Engineer: A methionine on one of the target's helices lies in the middle of this site, ringed by aromatic side chains from a nanobody. The target is a DUF3572 domain-containing protein from Pseudorhodoplanes sp., or possibly one domain of it.

Its sequence is: MLLGDLIARFDDAAVATETLMSLQDIALTNQVREAAARQDLTPGELASMAVRMFADTASDEEWVTAIGQMARTPEPGLELLRRSLIWMLAPHPAGCA

The starting nanobody is: QVQLQESGGGLVQAGGSLRLSCAASGQTSSTAIMGWFRQAPGKEREFVALIYLKYGFTYYADSVQGRFTISRDNAETTVYLQMNSLKPEDTAVYYCAAKPRGTSYSLSDFDYWGQGTQVTVSS

Predicted complex (target, then binder):
């Protein structure tokens, strides 16, 4: 499966929801629920958005890291979602220069 | 290169409202995130709000949540900060900032900054 095809599967909120439920990461899942509520989205819609935002926005360095981690797991879709959510939900704006 | 120009600052009474604008120009198609920061006298610059331009995803500092709203125009080159229920502690210079695609994970990734606009909230 090509990377672009994997990313595109997450455009389906049902796929994103199913994958989110498979993470088995209670802390991350709670963060997703809280963030989704703030955005007036379902958790699945937020998860879908996170994958697309990561794909469109992440640096080359972040992509190389993500691809490397995906290659070390039998569930590359789960790893892509996990990384996209952590990336999106990280505290962005501790001050700046 | 992206240039940012803020406008809309001024003097307002506590409880009032003010709308800031930030217009981006130059190579704006590569800009992924725009946001607002503020700096009060004697304090460090602090985050206020950001928006992911393409997706509309927003994020707010706790101190402004529910009072401030960030939005963007259809062309995704101008962002707005609607500030309601203003308090004297909101007094600061407000700065617009922009972050291009591919540089998104740290504070140093806000590559472009405006000159700032003064907001003063009187009691």
């Amino acid at each position: 499966m090509l990377l672009g095809d994997l990313i595109a599967r997450f455009d389906d909120a049902a796929v994103a929801t199913e994958t989110l439920m498979s993470l088995q990461d209670i802390a991350l899942t709670n963060q997703v629920r809280e963030a989704a509520a703030r955005q007036d989205l379902t958790p699945g819609e937020l998860a879908s958005m996170a994958v697309r935002m990561f794909a469109d926005t992440a640096s080359d360095e972040e992509w190389v890291t993500a691809i490397g981690q995906m290659a070390r797991t039998p569930e590359p879709g789960l790893e892509l979602l996990r990384r996209s959510l952590i990336w999106m939900l990280a505290p962005h704006p501790a001050g700046c220069a | 290169q992206v240039q940012l120009q803020e406008s809309g600052g001024g003097l307002v009474q506590a409880g009032g409202s003010l709308r800031l604008s930030c217009a981006a120009s130059g190579q704006t198609s590569s800009t992924a995130i725009m946001g607002w920061f503020r700096q009060a006298p004697g304090k460090e610059r602090e985050f206020v709000a950001l928006i992911y331009l393409k997706y509309g995803f927003t994020y707010y500092a706790d101190s402004v949540q529910g009072r401030f709203t960030i939005s963007r125009d259809n062309a995704e080159t101008t962002v707005y900060l609607q500030m309601n229920s203003l308090k004297p502690e909101d007094t600061a210079v407000y700065y617009c900032a922009a972050k291009p695609r591919g540089t998104s994970y740290s504070l140093s990734d806000f590559d472009y900054w405006g000159q700032g606009t003064q907001v003063t909230v009187s009691s």

Analyst: All structures and binding effects here are computed predictions, not experimental findings. Numbering runs sequentially along each chain, without an antibody scheme.

That methionine is target Met53, and the rings belong to nanobody Tyr52, Tyr55 and Phe57 in CDR2. CDR3 reaches target Thr57, Glu61 and Glu62, and joins the framework in touching target Pro93.

Engineer: What's the effect of nanobody Tyr55 to Thr on binding?

Analyst: Negative, and the predicted loss is large. The tyrosine lies against target Met49, Arg52, Met53 and Asp56, hydrogen bonding to that aspartate and to the arginine's backbone. With threonine, no reliable binding arrangement emerges. It is probably too short to cover this stretch of helix.

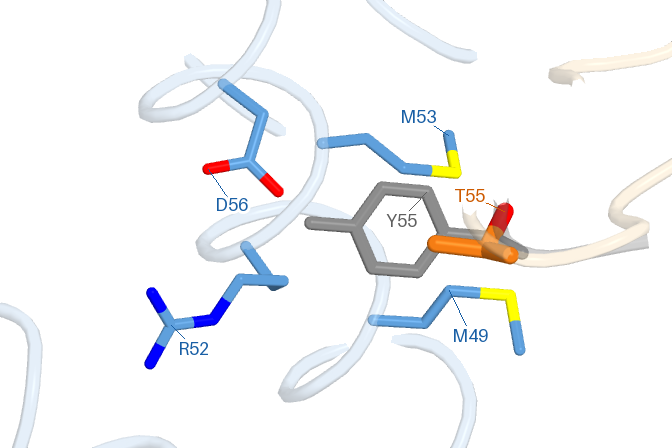
Nanobody Tyr55 to Thr, with the old side chain gray, the new one orange, and target Met49, Arg52, Met53 and Asp56 blue. Only one of the repeated predictions is pictured each time, with dashes for its possible hydrogen bonds; some don't hold up in repeat predictions, and the text doesn't count them.

Engineer: So if I introduce Tyr59 to His in CDR2, does binding go down?

Analyst: No, it is predicted to hold steady. The tyrosine has no consistent target contact, whereas histidine touches target Pro91, and nanobody Tyr105 picks up target Trp87. The extra contacts bring no clear benefit, so the starting design remains the running best.

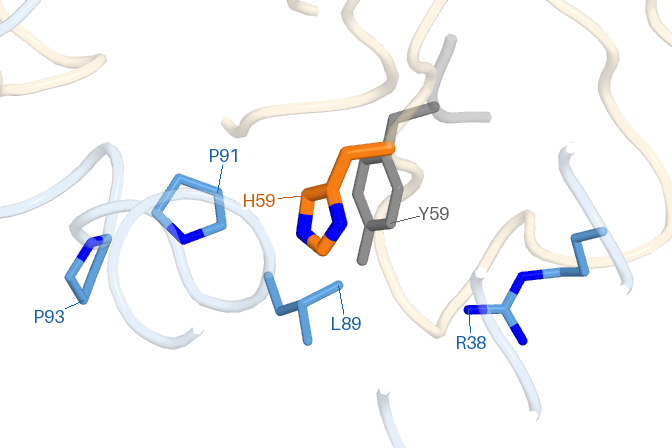
Nanobody Tyr59 to His, with target Arg38, Leu89, Pro91 and Pro93.

Engineer: Is binding lost with nanobody Tyr52 to Arg?

Analyst: Yes, predicted binding declines sharply. The tyrosine rests on target Met53 and Trp87, while the arginine variant cannot be placed on the target with confidence. A long, charged side chain plausibly suits those nonpolar neighbours poorly.

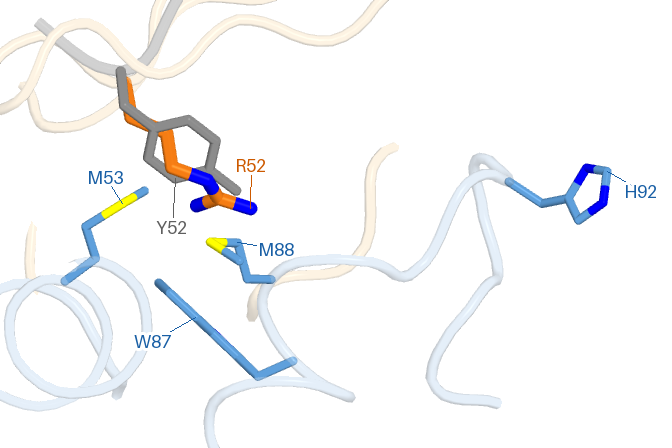
Nanobody Tyr52 to Arg beside target Met53, Trp87, Met88 and His92.

Engineer: Summarise the binding consequence of nanobody Tyr55 to Leu.

Analyst: Greatly reduced binding in the prediction, again without a dependable complex. Leucine is hydrophobic, but that alone seems unable to replace a broad ring lying over target Met49 and Met53, with a hydroxyl available for hydrogen bonding.

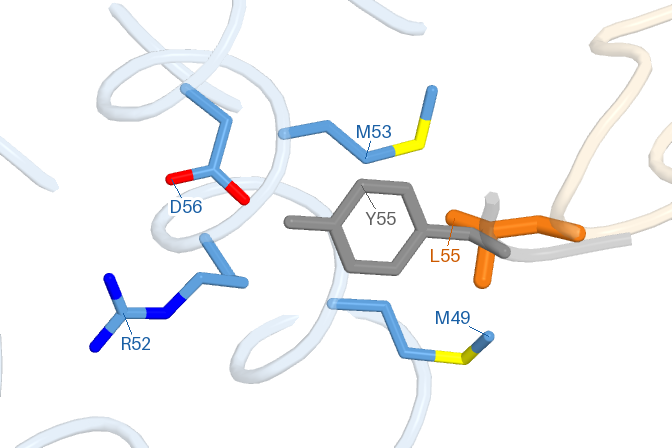
Nanobody Tyr55 to Leu, with target Met49, Arg52, Met53 and Asp56.

Engineer: Would Thr58 to His in CDR2 be a gain or a loss?

Analyst: A predicted gain. Threonine meets target Gln39 only through a backbone hydrogen bond. Histidine keeps it, adds further hydrogen bonding and settles against the glutamine, whose amide is a natural partner for a polar ring. Nanobody Tyr105 also gains contact with target Trp87, but that appears in the neutral Tyr59 variant too, so the glutamine is the likelier explanation. His58 goes into the running best.

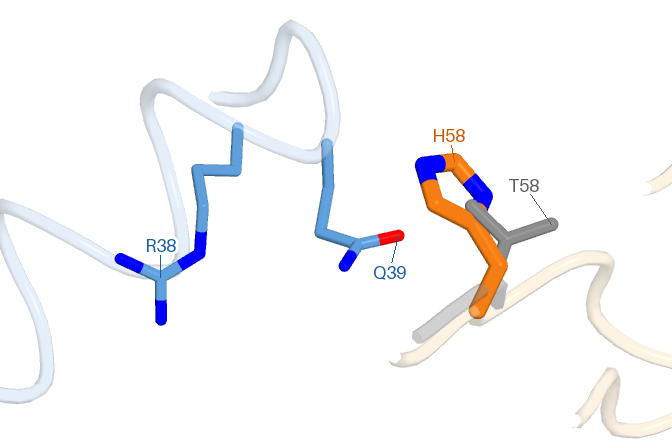
Nanobody Thr58 to His next to target Arg38 and Gln39.

Engineer: Does Arg101 to Lys in CDR3 strengthen or weaken that complex?

Analyst: It does neither, as modelled. Both side chains are positive and only graze target Asp56 and Thr57, so little changes locally. A new contact between nanobody Phe47 and target Cys96 makes no evident difference, and the arginine stays.

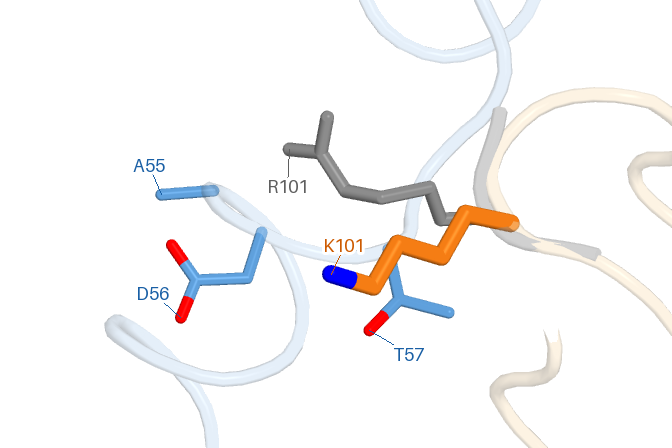
Nanobody Arg101 to Lys, with target Ala55, Asp56 and Thr57.

Engineer: What does Ser104 to Pro in CDR3 do for binding?

Analyst: Positive, according to the prediction. Serine only brushes target Ser59 and Glu62. With proline the nanobody shifts, bringing the new residue against target His92 and into a backbone-to-backbone hydrogen bond with target Ala94. Nanobody Tyr52 now touches and hydrogen bonds to that histidine, and nanobody Phe37 reaches the alanine, although nanobody Tyr105 leaves target Trp87. Proline restricts the backbone and may favor a loop shape that fits this target loop. Pro104 joins His58 in the running best.

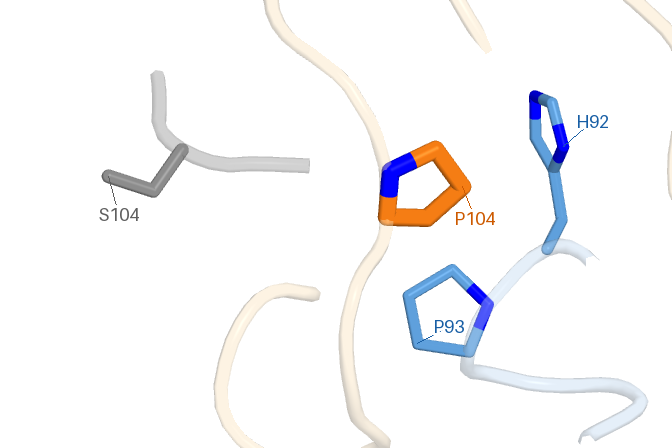
Nanobody Ser104 to Pro near target His92 and Pro93, with the old binder laid onto the new pose.

Engineer: If I introduce nanobody Tyr55 to Leu on this new background, does binding go down?

Analyst: Yes, predicted binding drops, though less severely than before. Leucine keeps contact with target Met49, Arg52 and Met53 but loses both the packing and the hydrogen bond to target Asp56. Elsewhere, CDR3 hydrogen bonds to target Trp87 and Glu62 disappear, as does the framework contact with target Ala94. Tyrosine's advantage appears to be that it serves both the nonpolar and the polar parts of its patch.

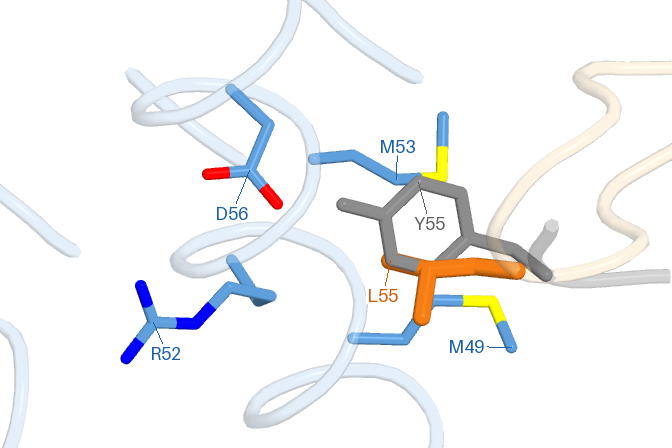
Tyr55 to Leu in the nanobody carrying His58 and Pro104, with target Met49, Arg52, Met53 and Asp56.

Engineer: Is binding lost with Thr103 to Ile in CDR3?

Analyst: Yes, it is expected to decline. Threonine hydrogen bonds to target Trp87 and touches target His92. Isoleucine, larger and without a hydroxyl, only leans on the tryptophan. Nanobody Tyr52 also stops packing against target His92, nanobody Tyr105 loses its hydrogen bond to target Glu62, and nanobody Phe37 trades target Ala94 for Pro93. The cost may be spread across these changes.

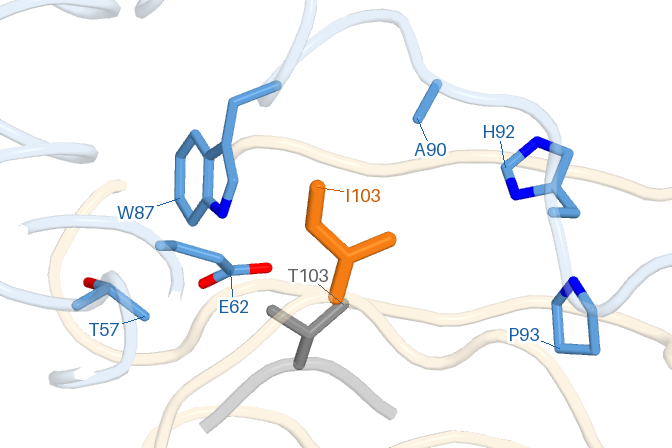
Nanobody Thr103 to Ile among target residues including Glu62, Trp87 and His92.

Engineer: Summarise what the nanobody's Tyr52 to Ser variant does to binding.

Analyst: Essentially unaltered binding is predicted. Serine still touches target Met53 but gives up target His92. The nanobody shifts, and CDR3 gains packing against target Trp87 and Met88, while other contacts go, including that of nanobody Phe57 with target Leu46. Gains and losses may cancel. A large ring seems dispensable here, but the running best is unchanged.

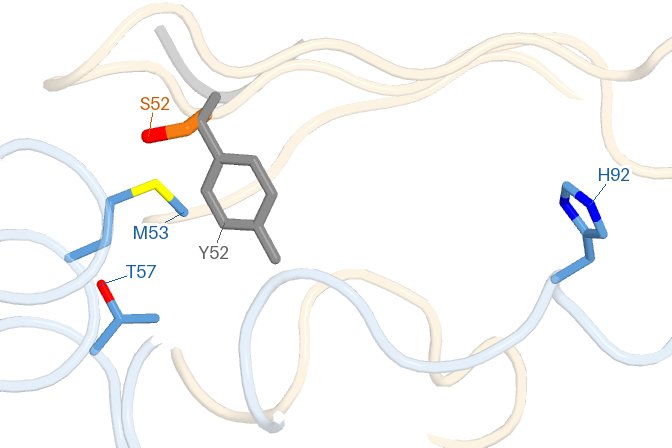
Nanobody Tyr52 to Ser, with target Met53, Thr57 and His92.

Engineer: Would nanobody Tyr52 to His be a gain or a loss?

Analyst: A gain in computed binding. Histidine stays against target Met53, leaves target His92 and hydrogen bonds to target Thr57. The nanobody moves again: its Phe57 reaches target Leu89 and its Tyr105 reaches target Pro91. Meanwhile its Tyr59 lets go of target Met88 and His92, and its Thr103 loses the hydrogen bond to target Trp87. A compact polar ring may allow a better overall fit, though no single contact can take the credit. The running best now carries His52, His58 and Pro104.

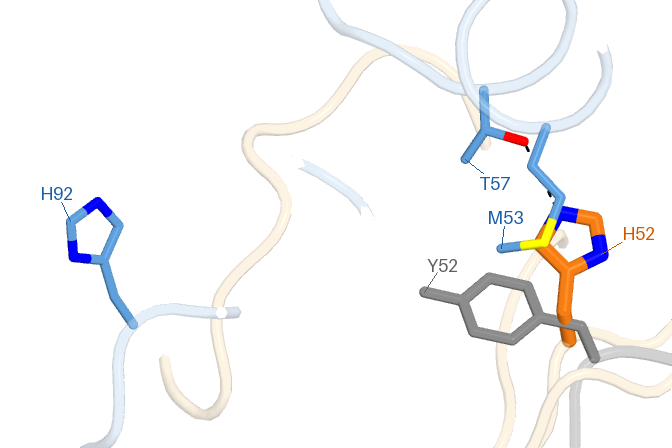
Nanobody Tyr52 to His beside target Met53, Thr57 and His92.

Engineer: Does nanobody Thr103 to Tyr strengthen or weaken the complex?

Analyst: It weakens the modelled complex. Threonine by now only skims target Thr57, Ser59 and Glu62. Tyrosine lies against target Trp87 and Ala90, hydrogen bonds to that alanine's backbone, and uses its own backbone to bond with target Glu62. These richer contacts don't explain the decline.

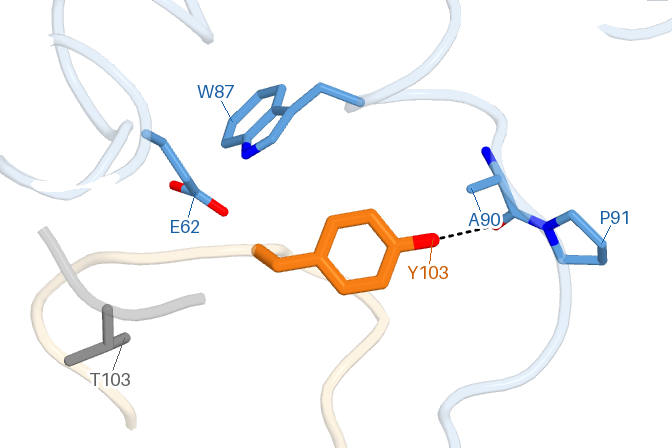
Nanobody Thr103 to Tyr with target Glu62, Trp87, Ala90 and Pro91, the old binder overlaid on the new pose.

Engineer: What's the effect of nanobody Phe57 to Gln?

Analyst: Negative, by a wide predicted margin. The phenylalanine sits among target Gln39, Met49, Met53, Met88 and Leu89, a mostly hydrophobic patch assembled from separate helical stretches. The glutamine variant finds no convincing placement. Its polar amide is probably a poor substitute for an aromatic ring among methionines.

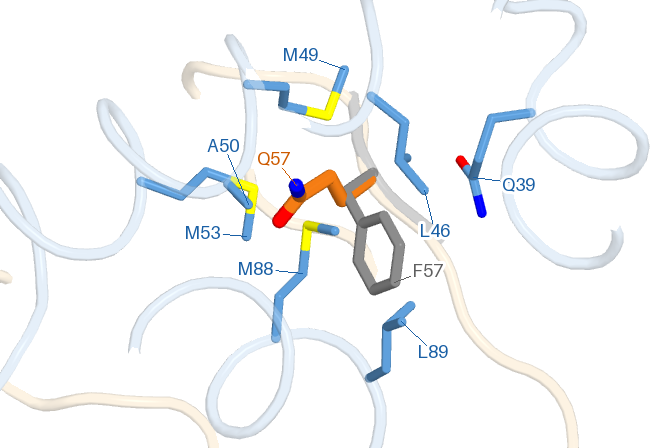
Nanobody Phe57 to Gln, laid onto the earlier design's pose, with target residues including Met49, Met53, Met88 and Leu89.

Engineer: So if I introduce Lys54 to Arg in CDR2, does binding go down?

Analyst: Yes, it drops in the prediction. Either residue forms a salt bridge with target Asp56, and nanobody Tyr105 even gains contact with target Ala90. The contacts leave the loss unexplained, but keeping the charge is evidently not enough.

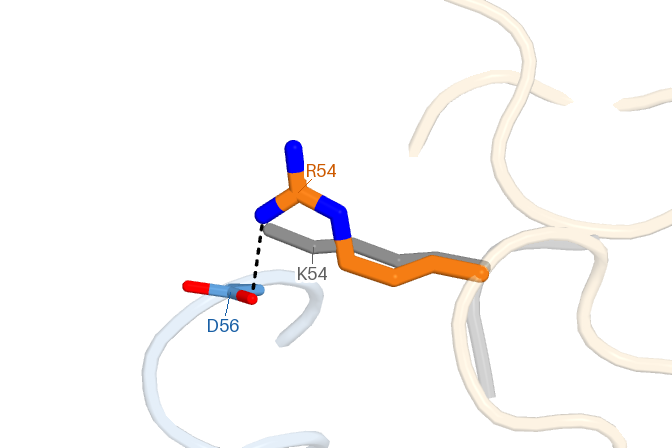
Nanobody Lys54 to Arg opposite target Asp56.

Engineer: Is binding lost with nanobody Thr103 to Trp?

Analyst: Yes, computed binding declines. Where threonine hardly meets the target, tryptophan presses against target Met53 and Trp87. Nanobody Phe47 gains target Pro93, and nanobody Tyr105 exchanges its contact with target Pro91 for a hydrogen bond to target Glu62. Since isoleucine, tyrosine and tryptophan all fare worse, a reasonable inference is that this loop position accommodates bulk poorly.

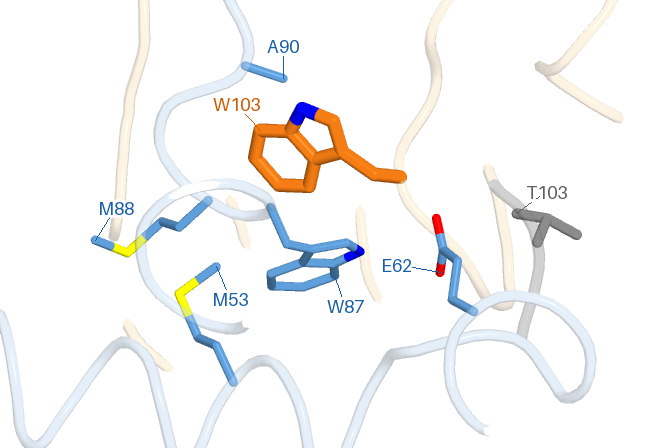
Nanobody Thr103 to Trp near target Met53, Glu62 and Trp87, with the old binder laid onto the new pose.

Engineer: Summarise the binding consequence of nanobody Phe57 to Gly.

Analyst: Severely reduced binding is predicted. Glycine removes the ring that spans target Met49, Met53, Met88 and Leu89, and no trustworthy complex remains. Added flexibility could contribute, but the similar result with glutamine points to lost hydrophobic packing.

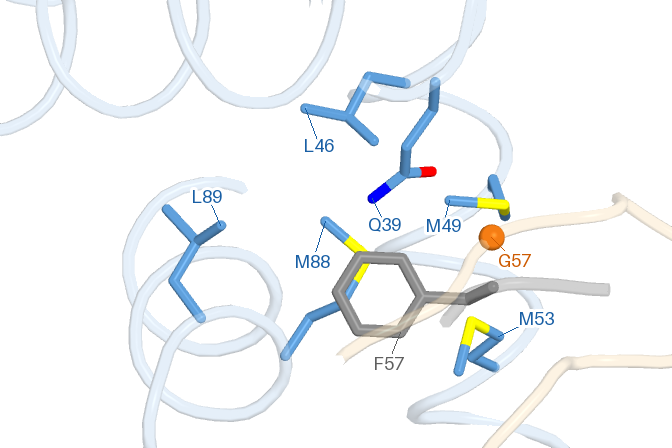
Nanobody Phe57 to Gly, with target Gln39, Leu46, Met49, Met53, Met88 and Leu89.

Engineer: Would nanobody His52 to Asn be a gain or a loss?

Analyst: Neither one, as predicted. Asparagine keeps the contact with target Met53 but lacks the hydrogen bond to target Thr57. That suggests the bond is not essential, and that modest size and polarity may matter more. Histidine stays.

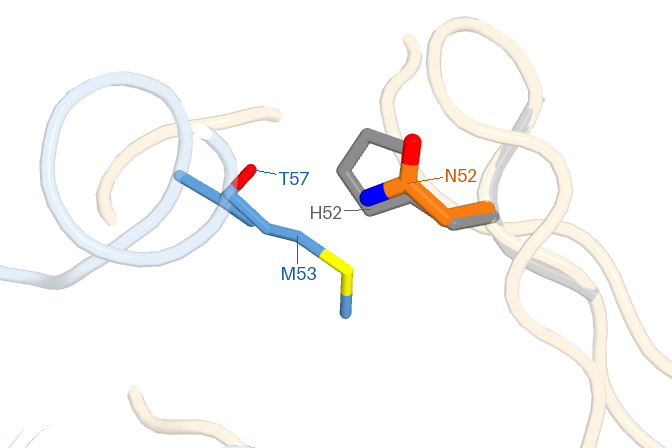
Nanobody His52 to Asn beside target Met53 and Thr57.

Engineer: Which design is best overall?

Analyst: The nanobody combining Tyr52 to His, Thr58 to His and Ser104 to Pro. It is predicted to bind far better than the start, with a confidently modelled interface.

Its sequence is: QVQLQESGGGLVQAGGSLRLSCAASGQTSSTAIMGWFRQAPGKEREFVALIHLKYGFHYYADSVQGRFTISRDNAETTVYLQMNSLKPEDTAVYYCAAKPRGTPYSLSDFDYWGQGTQVTVSS

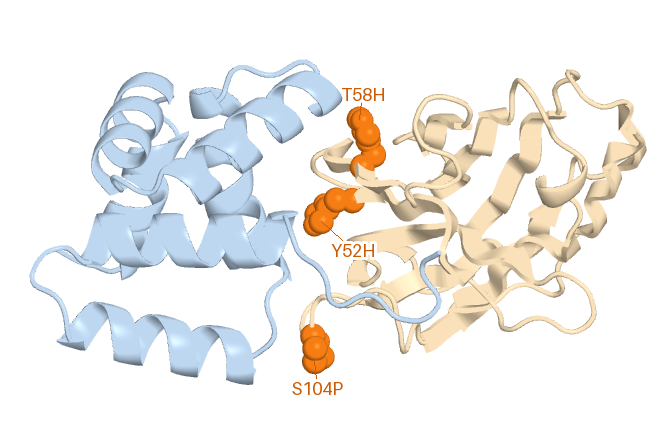
The whole final complex, with the target pale blue, the nanobody pale orange and the side chains that differ from the start as orange spheres.

Engineer: What does this target want from a binder?

Analyst: The predictions favor aromatic anchors in CDR2. Nanobody Phe57 covers the methionine-rich patch, and nanobody Tyr55 lies over target Met49 and Met53 while hydrogen bonding to target Asp56. Around them, they favor nanobody Lys54 for the salt bridge to that aspartate, nanobody His58 against target Arg38 and Gln39, and a compact polar residue, histidine or asparagine, at nanobody position 52.

In CDR3 they favor Pro104 beside a small Thr103. In that arrangement, nanobody Tyr105 lies against target Trp87, Met88 and Pro91, nanobody Leu107 follows the target loop from Pro91 to Pro93, and nanobody Gly102 pairs its backbone with that of target Thr57.

They argue against giving up either aromatic anchor, against arginine at nanobody positions 52 and 54, and against bulk at nanobody position 103, even when it adds contacts.